Q: The target is an acetyltransferase from Levilactobacillus spicheri: MSLTEAPGRLTIVENDQLLASLHYLTLADDTWVLEQIFVRPSQSTDLAVQLLKRFTSLANAAAVPVKLLDPYAKTYFATYPVLDHLADHQLPVRGPGAVRPVD

The starting minibinder is: DDDFEKYYKEYFKNRLERLMELAESAGITPEEFEELVDKFFSEFEDINEKNLEKWYEKHVEYFRKILKVILKKFEQ

The predicted pose of the binder on its target:
């Protein structure tokens, strides 16, 4: 299982299968928008946590403001306020995300 | 026994609904949103086991394009 970084994308792949991904984009004012986290249905939500930890490291190292569109990420960062620059103006997001809760 | 195709189609549908809600908040009408979807999803291939990753990446990119249009309205 390996986590790969690319511009605006973090992915976890095993045996050429996508297991999880995190997508983000950069606005004109250098704000990063965490757009979407996906975890393959058969996989643990721990993969989302791995992606979020890597995203946090990247965003904090870049010293950029972050806006959250993904509901799982909103809950995660409300629980674990580890982002140095969570932007004051957040976008409206409702409903469940693409990461299943761990039962 | 991973039914990724079924799950991702439900995920895609839910993602579009959330984008529509965000578009409404930005003042985009349902008609304008439908035009954005048509513009970026002008070609849609059926998902299958062999094309899952390419299909996934293509549709994430289309969502990203729609999202950029919506976010621009929030900036102004």
């Amino acid at each position: 299982m390996s986590l790969t970084e690319a511009p605006g994308r973090l992915t976890i792949v095993e045996n050429d299968q996508l297991l999880a991904s995190l997508h983000y984009l950069t606005l004109a004012d250098d704000t990063w928008v965490l757009e979407q986290i996906f975890v393959r249905p058969s996989q643990s939500t721990d993969l989302a946590v791995q992606l979020l930890k890597r995203f946090t490291s990247l965003a904090n190292a870049a010293a950029v403001p972050v806006k959250l569109l993904d509901p799982y990420a909103k809950t995660y960062f409300a629980t674990y306020p580890v982002l140095d620059h969570l932007a004051d103006h957040q976008l409206p997001v409702r409903g469940p995300g693409a990461v299943r809760p761990v039962d | 026994d991973d039914d990724f195709e079924k799950y991702y189609k439900e995920y895609f549908k839910n993602r579009l609904e959330r984008l529509m809600e965000l578009a409404e908040s930005a003042g985009i009408t349902p008609e304008e949103f439908e035009e954005l979807v048509d513009k970026f999803f002008s070609e849609f291939e059926d998902i299958n086991e062999k094309n899952l990753e390419k299909w996934y990446e293509k549709h994430v990119e289309y969502f990203r394009k729609i999202l950029k249009v919506i976010l621009k309205k929030f900036e102004q």

A: Every structure here, and every gain, loss or tie, is a computational estimate, not a measurement.

Q: One variant has tyrosines in place of Glu57 and Leu67, on the binder's third helix. Glu57 forms a salt bridge with target Arg9, and Leu67 rests against target Leu25, Glu35 and Leu69. True or false: predicted binding weakens?

A: True, and no reliable pose emerges. Losing the charge pair or crowding the leucine's site could be responsible.

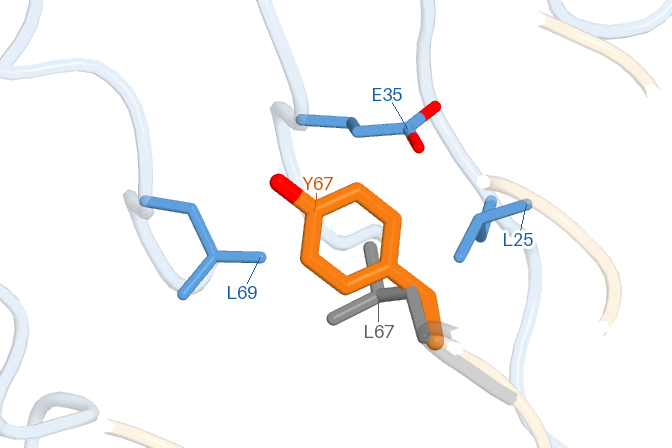
Tyrosine in place of Leu67 near target Leu25, Glu35 and Leu69, with the old side chain gray, the new one orange and target residues blue. The close-ups each come from a single predicted structure, whose polar contacts are dashed; the discussion ignores those that don't recur across predictions.

Q: Binder Arg18, on the first helix, hydrogen-bonds to target Pro96's backbone, and Leu71 contacts target Leu27, Val33 and Leu91. Is predicted binding gained or reduced with leucine in place of Arg18 and asparagine in place of Leu71?

A: Reduced, with the placement uncertain. Leucine's side chain cannot hydrogen-bond, and polar asparagine probably suits that hydrophobic patch poorly.

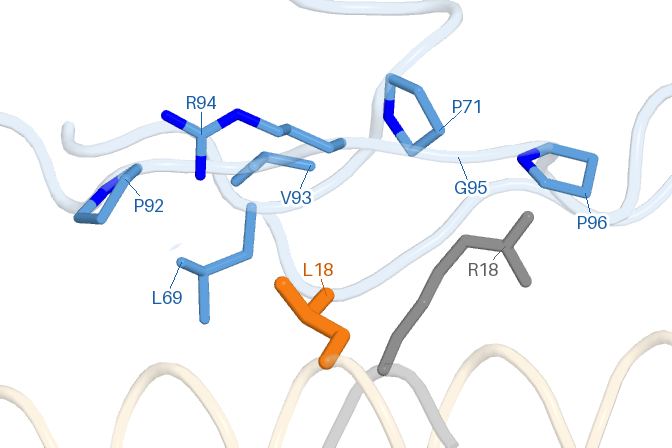
Leucine in place of Arg18, near target Pro92 through Pro96.

Q: Binder Leu52 grazes target Arg40, and Lys68 lies against target Leu25. Would you expect histidine in place of Leu52 and phenylalanine in place of Lys68 to destabilise the complex?

A: No, stability likely stays about the same. His52 finds no lasting partner, Phe68 meets target Leu27, and binder Asp2 loses its salt bridge to target Arg40. Gains and losses may cancel. The starting design remains the parent sequence.

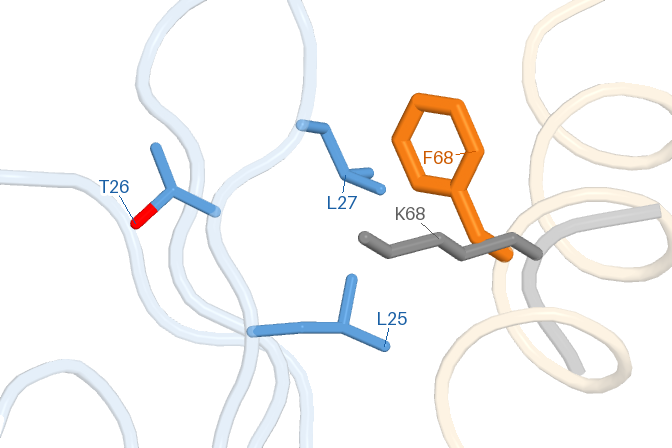
Phenylalanine in place of Lys68, beside target Leu25, Thr26 and Leu27.

Q: Binder Leu22 touches target Pro92, and Leu67 sits by target Leu25, Glu35 and Leu69. Are isoleucine in place of Leu22 and glutamate in place of Leu67 enhancing, neutral or detrimental for predicted affinity?

A: Detrimental, and the pose is doubtful. Glutamate would put a negative charge beside the target's leucines and acidic Glu35, though isoleucine may contribute too.

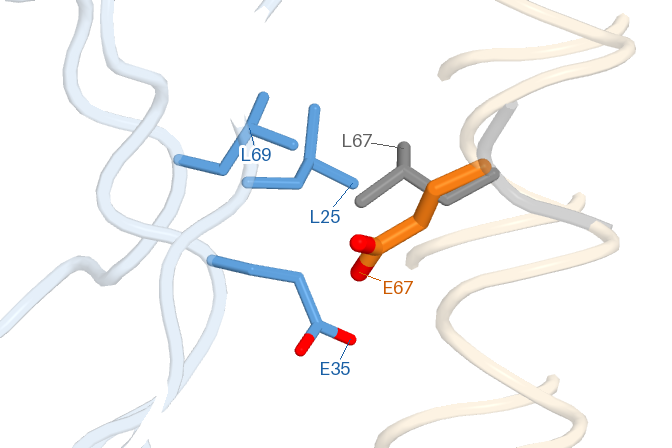
Glutamate in place of Leu67, with target Leu25, Glu35 and Leu69.

Q: On the binder's first helix, Phe4 leans on target Phe38 and Arg40, while Asn14 has no stable contact. With asparagine in place of Phe4 and arginine in place of Asn14, is modelled binding tighter, looser or the same?

A: Tighter, and this becomes the parent sequence. In a shifted pose, Asn4 hydrogen-bonds to the backbone of target Asp16 and Leu18, and Arg14 reaches target Phe38 and Pro101. Binder Tyr7 gains contacts, while Asp2 loses its hold. The new polar anchor and arginine's reach plausibly outweigh that loss.

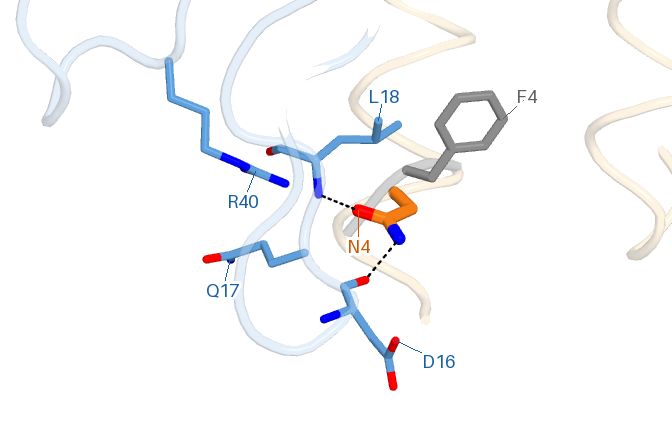
Asparagine in place of Phe4, with target Asp16, Gln17, Leu18 and Arg40.

Q: Binder Glu53 now pairs with target Arg9, and Leu67 contacts target Leu25 and Leu69. True or false: lysine in place of Glu53 and glutamine in place of Leu67 weaken predicted binding?

A: True, by a wide margin, leaving no dependable pose. Lysine may repel Arg9, and glutamine offers the target's leucines a poorer hydrophobic partner.

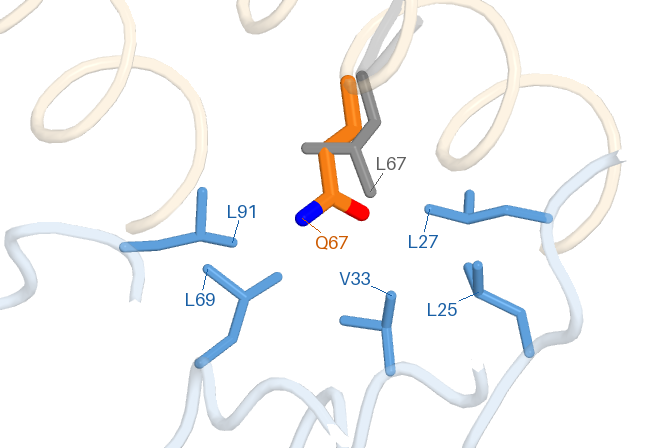
Glutamine in place of Leu67, with target Leu25, Leu27, Val33, Leu69 and Leu91.

Q: Binder Tyr11 nestles against target His23, Gln36 and Phe38. Is predicted binding gained or reduced with histidine in place of Tyr11 and arginine in place of Glu53, target Arg9's partner?

A: Reduced, with no clear placement. A positive charge again faces Arg9, a plausible cause, so histidine's own effect stays unknown.

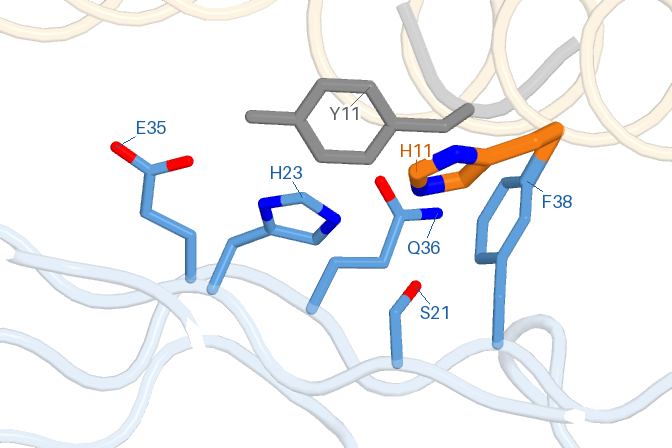
Histidine in place of Tyr11, near target His23, Gln36 and Phe38.

Q: Binder Tyr7 touches target Leu18, Ala20, Phe38 and Arg40, and hydrogen-bonds to target Ser21 and Phe38's backbone. Binder Phe63 has no regular partner. Would you expect isoleucine in place of Tyr7 and leucine in place of Phe63 to destabilise the complex?

A: Yes, it is likely destabilised. Ile7 keeps only target Phe38, Leu63 gains nothing, and binder Asn4 loses its backbone bonds. Nothing appears to compensate here, though neither swap can be blamed alone.

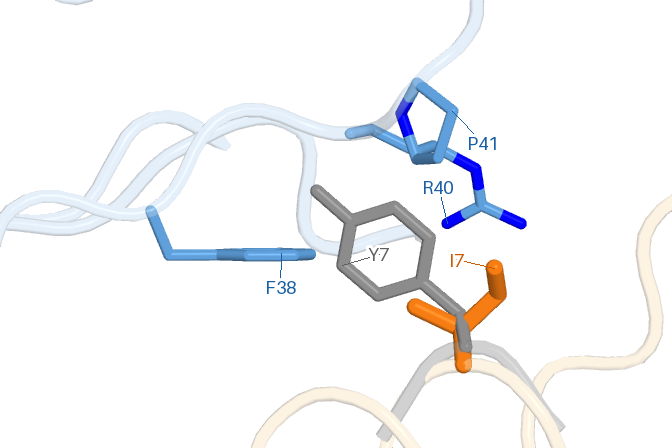
Isoleucine in place of Tyr7, with target Phe38, Arg40 and Pro41.

Q: Take glutamate in place of that same Tyr7, tryptophan in place of Arg14, which touches target Phe38 and Pro101, and leucine in place of Glu53, which pairs with target Arg9. Is the predicted effect enhancing, neutral or detrimental?

A: Detrimental. The binder shifts: Glu7 forms a salt bridge with target Arg40, Trp14 meets target Gln36, Gly97 and Ala98, and Leu53 skims target Leu18. These contacts apparently fail to repay the lost Arg9 pairing and the hydrogen bonds of binder Tyr7 and Asn4.

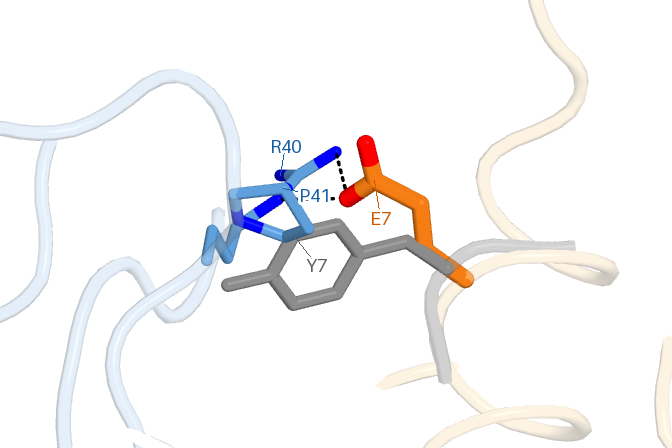
Glutamate in place of Tyr7, beside target Arg40 and Pro41.

Q: Binder Glu10 touches target Pro101, and Phe63 still lacks a partner. With lysine in place of Glu10 and tyrosine in place of Phe63, is modelled binding tighter, looser or the same?

A: Looser. Lys10 meets target Asp103 and Tyr63 meets target Glu35, while binder Arg15's backbone loses a hydrogen bond to target Gln36. The contacts do not clearly explain the decline.

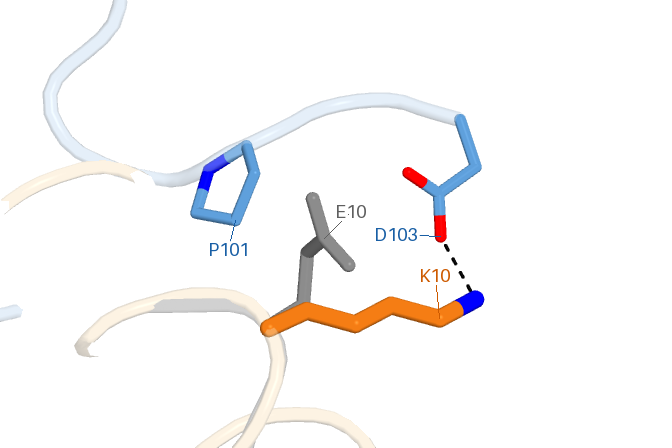
Lysine in place of Glu10, with target Pro101 and Asp103.

Q: Binder Arg14 lies against target Phe38 and Pro101, and Leu71 against target Leu91. True or false: histidine in place of Arg14 and arginine in place of Leu71 weaken predicted binding?

A: True, greatly, and the pose is unresolved. Histidine has less reach, and arginine brings charge to a hydrophobic patch; either could matter.

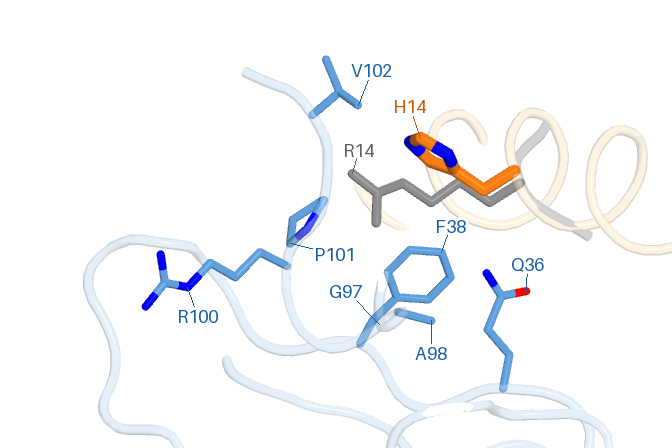
Histidine in place of Arg14, near target Gln36, Phe38 and Pro101.

Q: Binder Arg15 forms a salt bridge with target Glu35, Tyr56 contacts target Arg9 and hydrogen-bonds to target His23, and Tyr7 retains its network around target Ser21 and Phe38. Is predicted binding gained or reduced with isoleucine in place of Tyr7, glutamine in place of Arg15 and phenylalanine in place of Tyr56?

A: Gained, making this the parent sequence. The pose moves, setting Ile7 against target Phe38 and Pro41, and Phe56 against target Leu18 and Phe38. Gln15 brushes target Gln36 and Ala98. Binder Asn4 loses its backbone bonds, but Tyr8 gains a hydrogen bond to target Arg40, and Tyr11 to target Gln36. Hydrophobic cover around Phe38 may explain the gain. Ile7 also appeared in a weaker variant, so its value probably depends on the accompanying swaps.

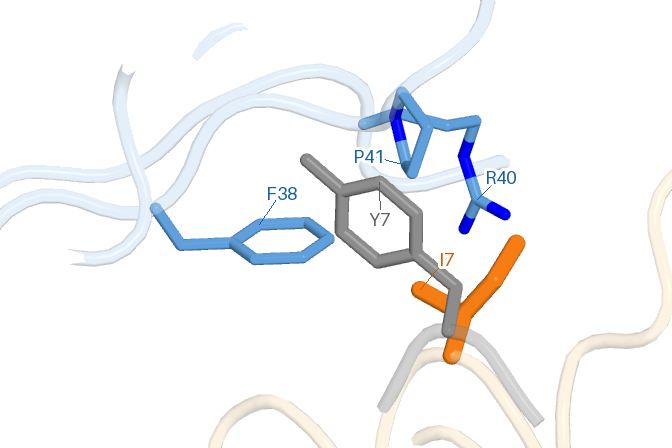
Isoleucine in place of Tyr7, with target Phe38, Arg40 and Pro41.

Q: Besides bonding to target Gln36, binder Tyr11 touches target Ile37, Phe38 and Ala98. Binder Phe63 now contacts target Gln36 and Leu69. Would you expect leucine in place of Tyr11 and methionine in place of Phe63 to destabilise the complex?

A: Yes, likely severely, and no convincing pose remains. Both rings disappear, and leucine cannot supply the Gln36 bond, which may be the cause.

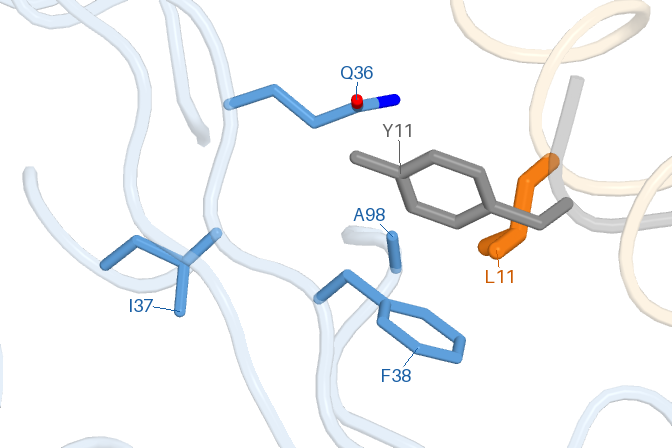
Leucine in place of Tyr11, with target Gln36, Ile37, Phe38 and Ala98.

Q: Binder Asn4 hydrogen-bonds to target Arg40. Binder Arg64 bonds to the backbone of target Gly8 and Tyr24, touches target Leu25 and pairs with target Glu35. How would you classify the predicted effect of phenylalanine in place of Asn4 and glycine in place of Arg64?

A: Strongly detrimental, with the placement in doubt. Glycine removes the arginine's whole network and may loosen the helix. The starting design accommodated Phe4, so glycine is the likelier cause.

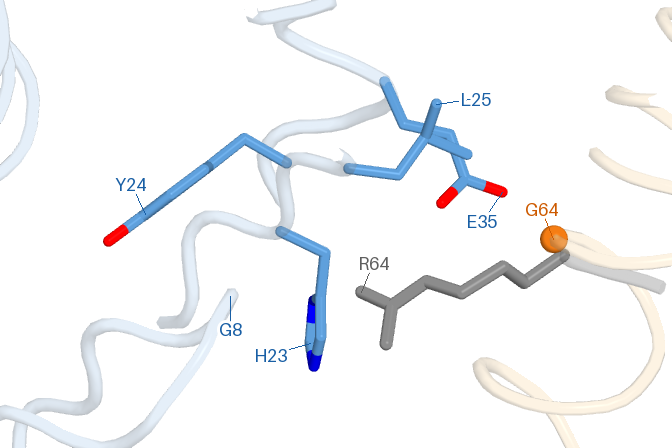
Glycine in place of Arg64, near target Gly8, Tyr24, Leu25 and Glu35.

Q: Binder Arg18 now bonds to the backbone of target Glu35 and Leu69 and touches target Pro71, while Arg64 keeps that network. With alanine in place of Arg18 and asparagine in place of Arg64, is modelled binding tighter, looser or the same?

A: Far looser, without a trustworthy pose. Both replacements are uncharged and probably too short to reach the target's backbone.

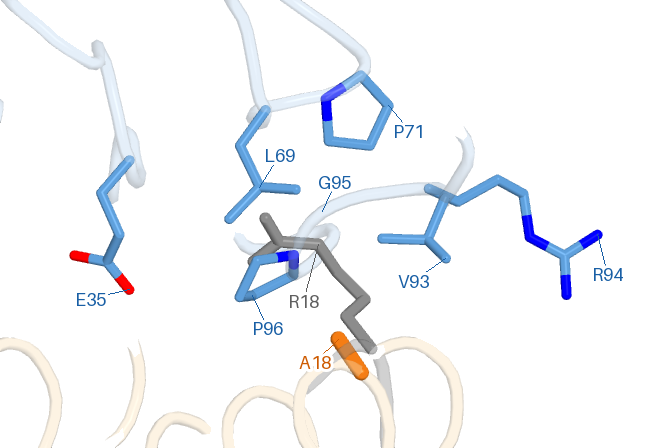
Alanine in place of Arg18, near target Glu35, Leu69 and Pro71.

Q: Binder Arg14 only grazes target Gly97, and Val60 rests on target His23. True or false: lysine in place of Arg14 and alanine in place of Val60 weaken predicted binding?

A: True, sharply, and the pose is uncertain. Alanine may leave a gap over His23, but these modest contacts hardly explain so large a drop.

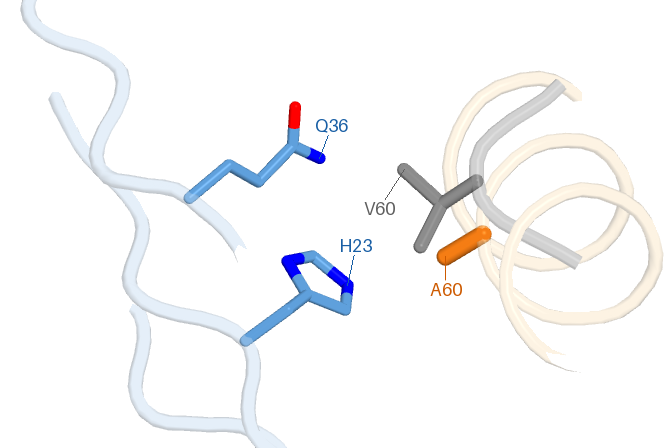
Alanine in place of Val60, with target His23 and Gln36.

Q: Binder Tyr11 still bonds to target Gln36 beside Phe38, and Phe74 touches target Pro92. Is predicted binding gained or reduced with histidine in place of Tyr11 and methionine in place of Phe74?

A: Gained, and both are kept. His11 preserves the Gln36 bond and contacts target Phe38 and Val102, while Met74 stays on Pro92. Binder Arg14 reaches target Val102, and Arg18 trades its bond to target Glu35's backbone for target Arg94's. A smaller polar ring may let that loop come closer, though methionine could contribute. Histidine's earlier setback may reflect the accompanying Arg53 or the different pose.

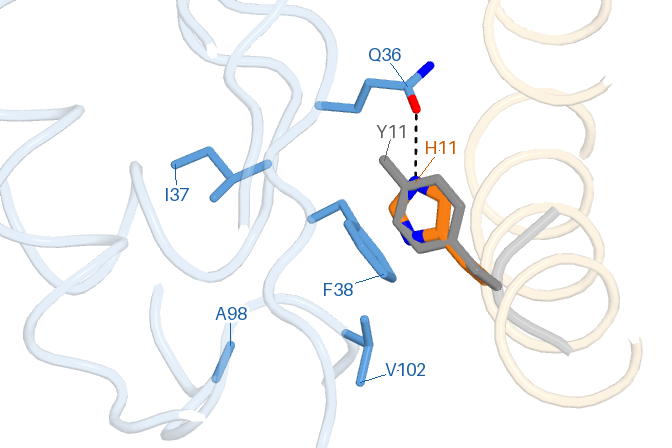
Histidine in place of Tyr11, with target Gln36, Ile37, Phe38, Ala98 and Val102.

Q: Which design is best overall?

A: That last variant, predicted to bind far better than the start, with a confidently modelled interface. It carries Asn4, Ile7, His11, Arg14, Gln15, Phe56 and Met74: DDDNEKIYKEHFKRQLERLMELAESAGITPEEFEELVDKFFSEFEDINEKNLEKWFEKHVEYFRKILKVILKKMEQ

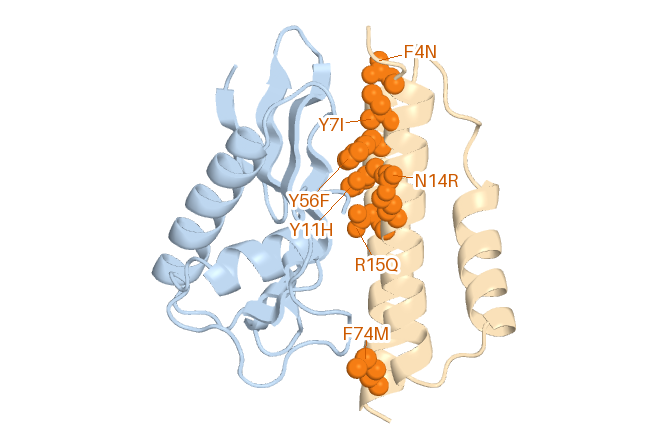
The final complex, with the target pale blue, the binder pale orange and side chains that differ from the start as orange spheres.

Q: What does this target want from a binder?

A: The predictions favor hydrophobic cover for the target's strands, with binder Ile7, Tyr8 and Phe56 around target Phe38, Val60 on target His23, and Phe63 and Leu67 by target Leu69. Binder Leu22 and Met74 cover Pro92 in a target loop.

They also favor well-placed polar groups: a hydrogen-bonding ring at binder position 11 for target Gln36, long arginines at 14, 18 and 64 to reach the target's backbone, and acids at 2 and 57 facing target Arg40 and Arg9.

They disfavor shortening those arginines or Val60, putting positive charge at binder position 53, and replacing Leu67 or Leu71 with polar or charged residues. Because every variant combines swaps, each single-position preference remains an inference.